Biochemist: The site on this phasin domain-containing protein is a long, largely hydrophobic helical surface with scattered polar groups. How does a 75-residue minibinder cover the greasy parts without stranding the polar ones?

The target is: MVDTETYKATVEKVTAASNQAFKDGVEKTLGALNEVNTLSKANVEAVVESLTAATKGAETVGAQAAAYTKKSWEEAVTAAKTLSSAKSVQEVIELQSSYAKSALEAYVSEMNALTETLSASFKDTFKPLNARMTATVEKFQSYR

The starting binder is: SAEREFRRAVKEWIRAEKRFIKAIERFFFAVFRGESGETIMKRFEEVEKAAGEYLKASIKMNKAFVKAKEEKENN

In silico complex, binder last:
Amino acid sequence: MVDTETYKATVEKVTAASNQAFKDGVEKTLGALNEVNTLSKANVEAVVESLTAATKGAETVGAQAAAYTKKSWEEAVTAAKTLSSAKSVQEVIELQSSYAKSALEAYVSEMNALTETLSASFKDTFKPLNARMTATVEKFQSYR
Amino acid sequence: SAEREFRRAVKEWIRAEKRFIKAIERFFFAVFRGESGETIMKRFEEVEKAAGEYLKASIKMNKAFVKAKEEKENN
């Protein structure tokens, strides 16, 4: 069994949270584990796992959005340069239509990617919490 | 009684978990909708607060369980 000091160090490292209130809450919970059973430890681990998944999901969404923004800007600049070279009204119409089509396709693709990331992040974040609810109900049923 | 305190603590814990899950949902939707950085940070602070309340309720529930189990065995 991992001692309290080793467990505290691990939880603090994994969360890496800069928010003082969260760190204080985790440290108080870890101190209390010397007074409680395995059920308490499992709930702490579920919180750590859930928050780790939540921050990882938010970071992934942010990175995806930033990459899309950069690529979208570069394609807009390219389209503008190409338009400045157009020699007829017909050519302008064709270039604008091609850019609009490409931009829409990229937007739809990005929305699909973000939705998949969100769905996966929900699953990863809620899984340990749902497991704790199920385990606790089973524990209390056997208590009776 | 210890058993009554335990049942109350379980209800409080279930409520705290529901609030934690709700806070997490609000945080993810704020990120997904592209809300301001200020709003996203506020939602995450709410998640952290709800996580703390969940852990406090968990500790209270476990202490009440141990007391109720001991009281029942000593009958």

Structural biologist: It lays two helices along that surface. All the structures and binding outcomes here are computed, not measured.

Biochemist: Briefly, how does A51K change binding?

Structural biologist: It sharply erodes predicted binding. Binder A51, on helix 2, only grazes target V47. The lysine candidate cannot be placed reliably, so lack of room for a long, charged side chain is only an inference.

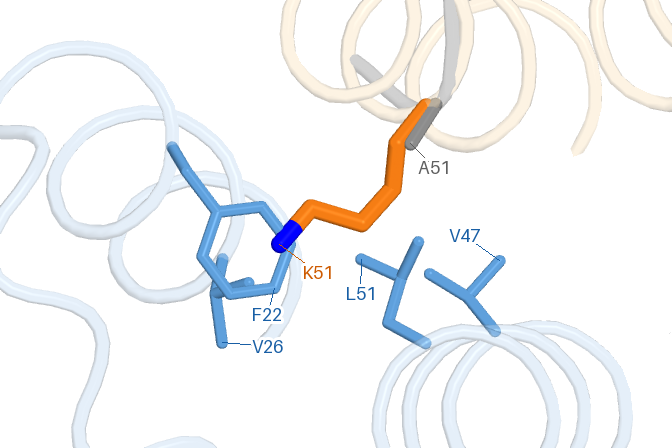
A51K overlaid on the earlier pose near target V47 and L51, with the old side chain gray, the new orange and target residues blue. Dashes in these pictures mark polar contacts in a single prediction; the text goes by what most predictions agree on, which may be fewer bonds.

Biochemist: Is the binder worse after L55S?

Structural biologist: Yes, it is predicted to bind worse. On helix 2, leucine rests against target T29, V44 and V47. Serine hardly reaches the valines, probably leaving them poorly covered.

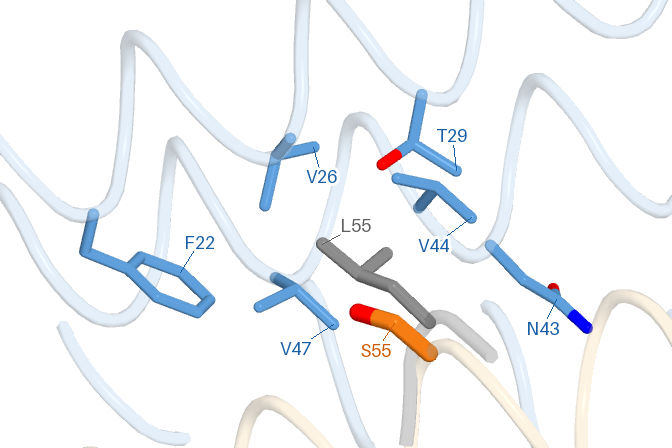
L55S beside target T29, V44 and V47.

Biochemist: Can I order R7D without worrying about losing binding?

Structural biologist: Yes, binding is expected to improve. The helix 1 arginine has no steady partner, whereas aspartate forms a salt bridge with target R144, plausibly turning repulsion into attraction. This becomes the running best.

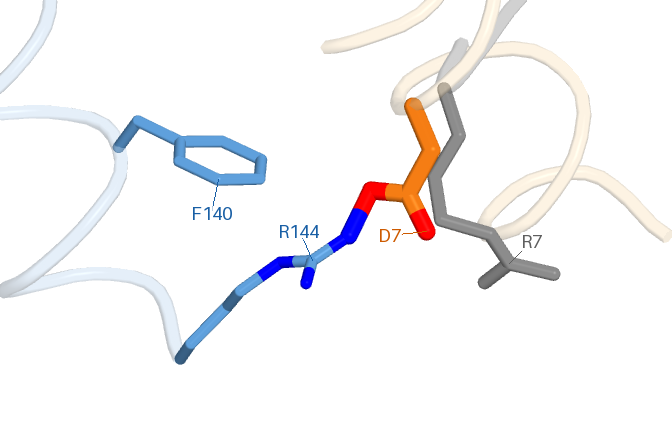
R7D beside target F140 and R144.

Biochemist: Does F29P make the binder stick better?

Structural biologist: No, modelled binding worsens. Contact with target L118 and F122 disappears, and proline, lacking a backbone amide hydrogen, probably disturbs helix 1.

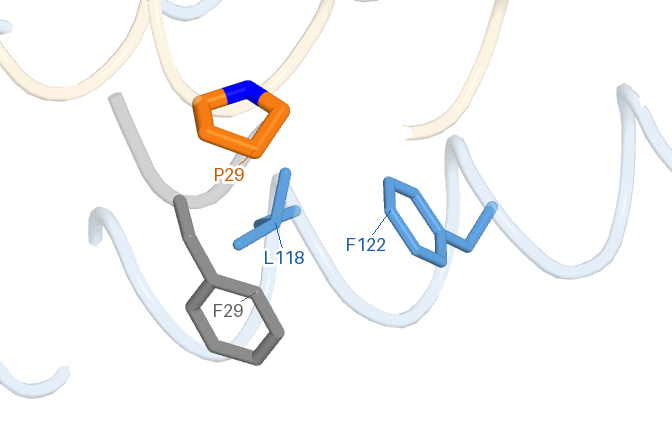
F29P beside target L118 and F122.

Biochemist: Does E25I+F28L+V47A make the association less stable?

Structural biologist: No, it is predicted to be more stable, and this becomes the running best. Binder I25 keeps target F126 and adds F122, a sensible hydrophobic match. Binder L28 touches less than phenylalanine but retains target A54, A58 and F122, while binder position 47 skims target L51 either way. No single substitution can take the credit.

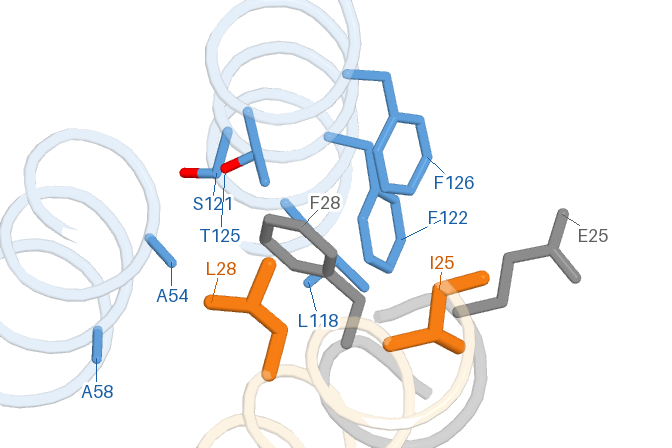
F28L and E25I among target A54, A58, F122 and F126.

Biochemist: Would you expect D7W+F20I+E48W to destabilise the complex?

Structural biologist: Yes, I expect it to, severely. Binder W7 leans on target R144, but the salt bridges from binder D7 and E3 are gone. Binder I20 keeps target V47 while losing S50, L51 and L129. Binder W48 spreads across target A21, F22, G25 and L51, apparently without compensating.

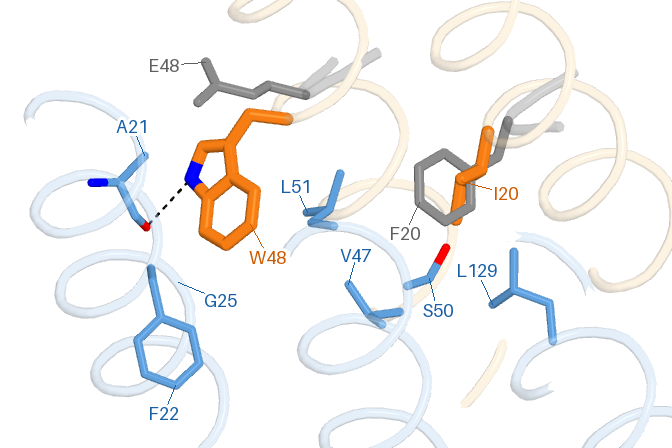
E48W and F20I among target F22, V47, L51 and L129.

Biochemist: What does F27A+E48D+K69L do to binding?

Structural biologist: It erodes computed binding. Binder A27 gives up target A54 and A58, D48 trades target F22 for a hydrogen bond to S18, and L69 still meets target Y143. Losing the ring may matter, though the effects are entangled.

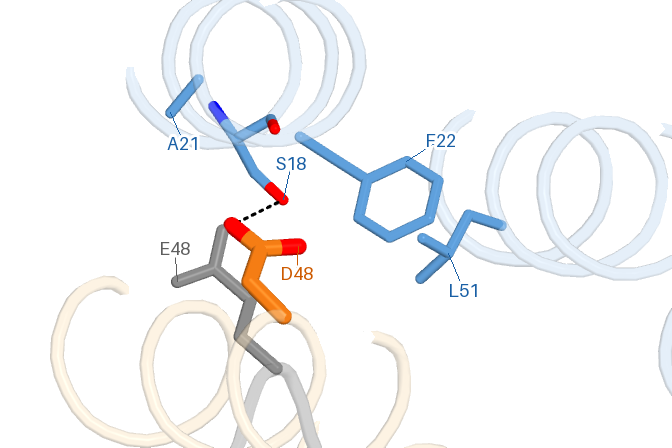
E48D beside target S18 and F22.

Biochemist: Is the W13E candidate a worse binder than the running best?

Structural biologist: No, it is predicted to bind better and is carried forward. Tryptophan on helix 1 lies against target M133 and T136, while glutamate hydrogen-bonds to T136. Binder E3 and F6 also gain target Y143, although binder K69 loses it, so the benefit may include a wider resettling.

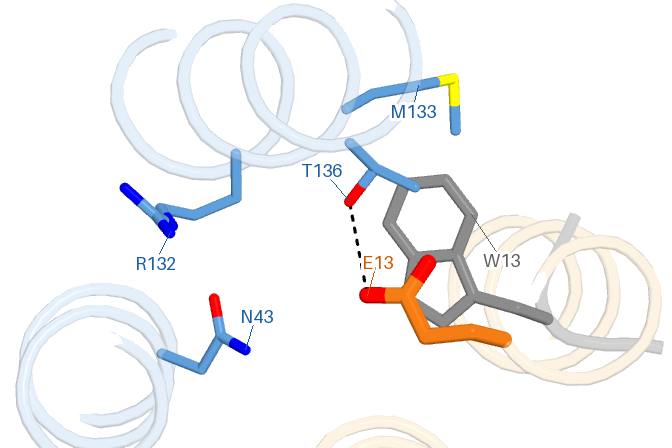
W13E beside target M133 and T136.

Biochemist: Could I order E17R and count on keeping binding?

Structural biologist: No, binding is expected to drop. Either side chain touches target M133, but binder E3 and F6 lose target Y143, and binder I14 loses target T136. Arginine may shift helix 1, despite some gains elsewhere.

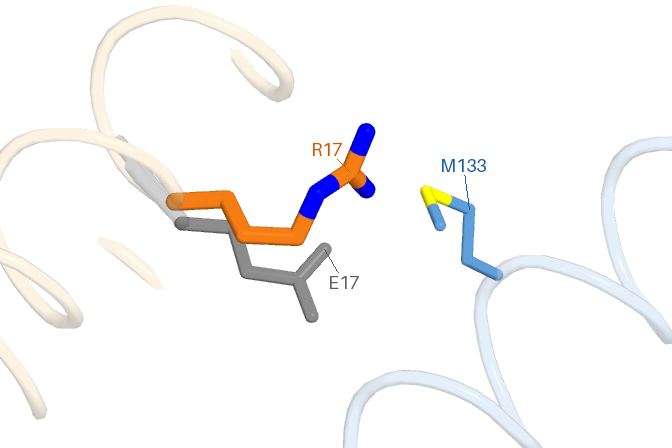
E17R beside target M133, with the old binder overlaid on the new pose.

Biochemist: In your view, does E13L+E17Y+Y54F tighten the grip?

Structural biologist: No, predicted binding is far worse. Binder L13 and F54 cannot make their predecessors' hydrogen bonds to target T136 and N43. All three new side chains meet target M133, and Y17 hydrogen-bonds to target N130, which seemingly cannot replace the lost polar pairings.

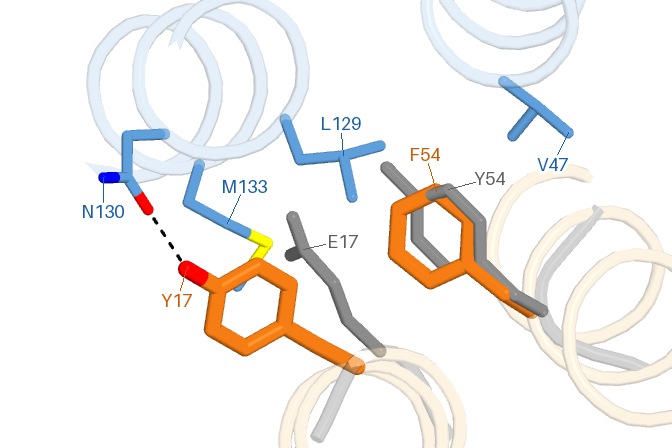
Y54F and E17Y, overlaid near target V47, L129, N130 and M133.

Biochemist: Does K18L weaken the association?

Structural biologist: No, computed stability is about the same. Leucine on helix 1 sits more fully against target M133 than lysine does, to no evident benefit, so K18 stays.

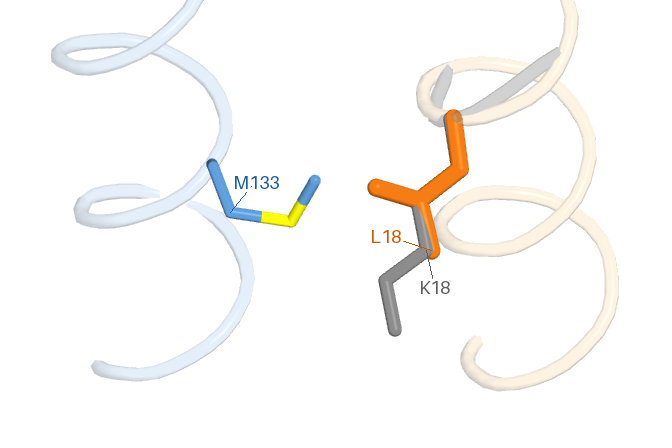
K18L, overlaid near target M133.

Biochemist: Would V31M+F65P+E70S destabilise the complex?

Structural biologist: Yes, the predicted loss is large, and no reliable arrangement emerges. Beforehand, binder V31 meets target A58 and V61, F65 meets target K139 and Y143, and E70 has no steady partner. Proline in helix 2 is a plausible culprit, but it isn't tested alone.

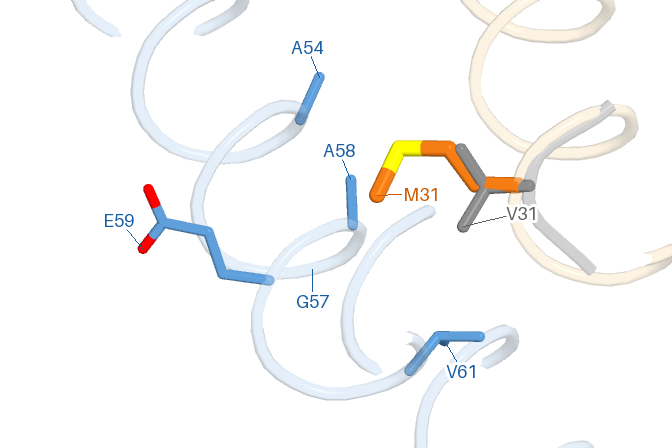
V31M overlaid on the earlier pose near target A58 and V61.

Biochemist: How does K67L affect binding?

Structural biologist: It leaves predicted binding about as is. Neither side chain at this helix 2 position consistently reaches the target, and the running best stands.

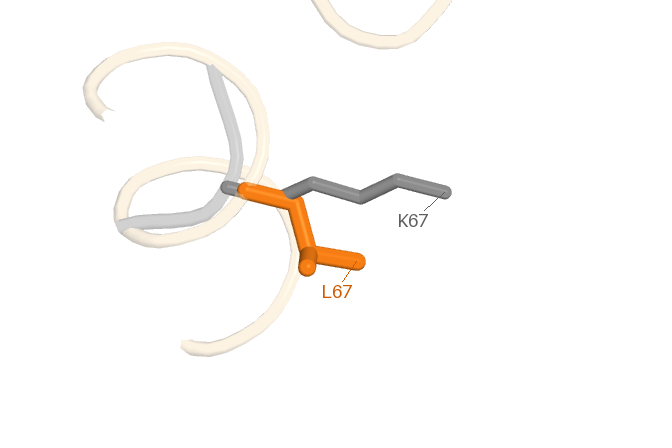
K67L, with no target residue close enough to draw.

Biochemist: Is the binder worse with F29R?

Structural biologist: No, it is modelled to bind about the same, and F29 stays. Arginine loses target L118 and F122 just as proline does, which suggests that proline's penalty comes from the backbone rather than the missing ring.

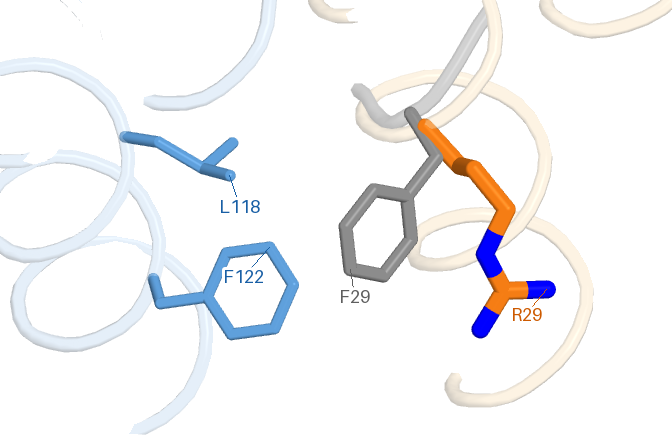
F29R beside target L118 and F122.

Biochemist: Is F27I safe to order?

Structural biologist: No, predicted binding drops. The helix 1 ring covers target A54 and A58, whereas isoleucine finds no lasting contact. Such small target residues probably call for reach as well as hydrophobicity, consistent with the candidate containing F27A.

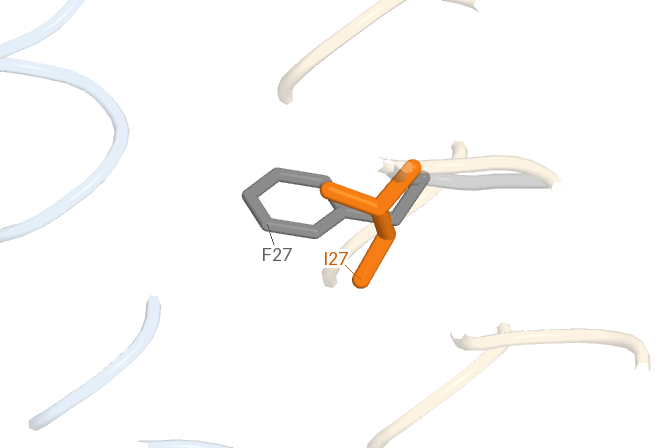
F27I, with no target residue near enough to show.

Biochemist: Does I14S help the binder stick?

Structural biologist: No, computed binding is much worse. Serine loses isoleucine's contact with target T136. Further away, binder I21 leaves target L129 and binder Y54 loses its hydrogen bond to target N43, so isoleucine may help seat both helices.

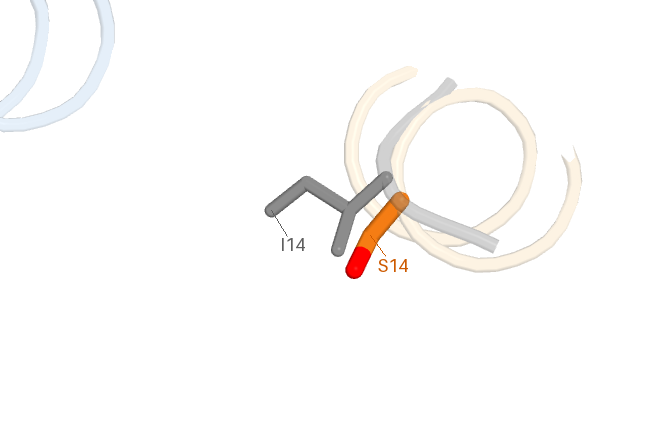
I14S, with no target residue within drawing range.

Biochemist: Is the association less stable with D7E?

Structural biologist: No, predicted stability is about the same, so D7 stays. In the current running best, aspartate lies against target F140 rather than bridging to R144, and glutamate preserves both that contact and the charge.

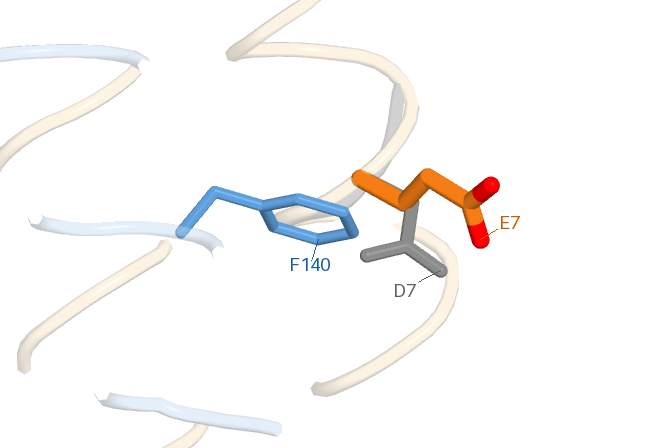
D7E, overlaid near target F140.

Biochemist: Would you expect N62E to unsettle the complex?

Structural biologist: No, stability is expected to hold, and N62 stays. Glutamate on helix 2 keeps target L39 and adds hydrogen bonds to target S40 and the backbone of T38 through S40. Binder E3 and K72 meanwhile lose target Y143, perhaps offsetting that gain.

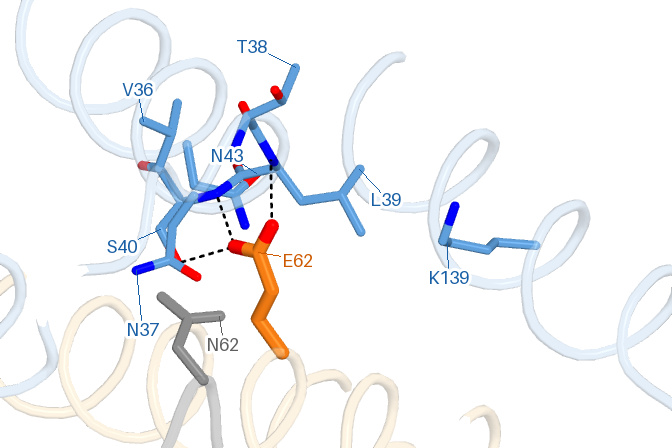
N62E beside target N37, T38, L39 and S40.

Biochemist: Which design comes out best overall?

Structural biologist: The one carrying R7D+W13E+E25I+F28L+V47A, which is predicted to bind far better than the start.

Its sequence is: SAEREFDRAVKEEIRAEKRFIKAIIRFLFAVFRGESGETIMKRFEEAEKAAGEYLKASIKMNKAFVKAKEEKENN

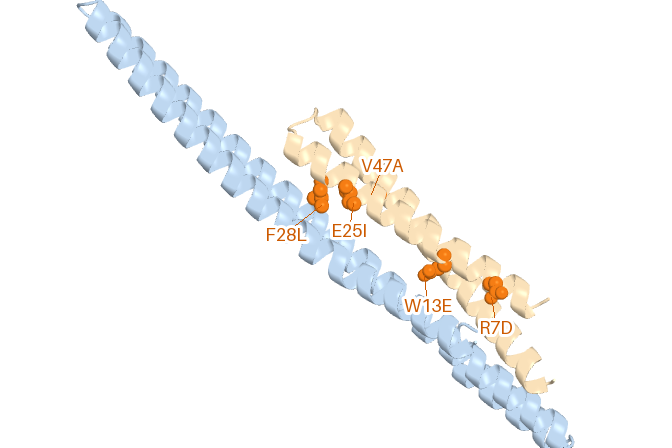
The final complex, with the target pale blue, the binder pale orange and side chains that differ from the start as orange spheres.

Biochemist: So what does this target want from a binder?

Structural biologist: The predictions favor a hydrophobic face with enough reach: binder F27 over target A54 and A58, I14 against target T136, and L55 against target V44 and V47. Binder F20, I25 and L28 extend that face across target L51, F122 and F126, though their support comes only from combined substitutions.

They also favor acidic side chains at binder positions 7, 13 and 17, with E13 hydrogen-bonding to target T136. Keeping the hydroxyl of binder Y54 for target N43 looks prudent too.

They disfavor proline in the helices, lysine at binder position 51, arginine at 7 or 17, and serine in place of I14 or L55. Binder positions 18, 62 and 67 tolerate the substitutions tried, and 29 accepts arginine, but extra contacts alone do not guarantee better predicted binding.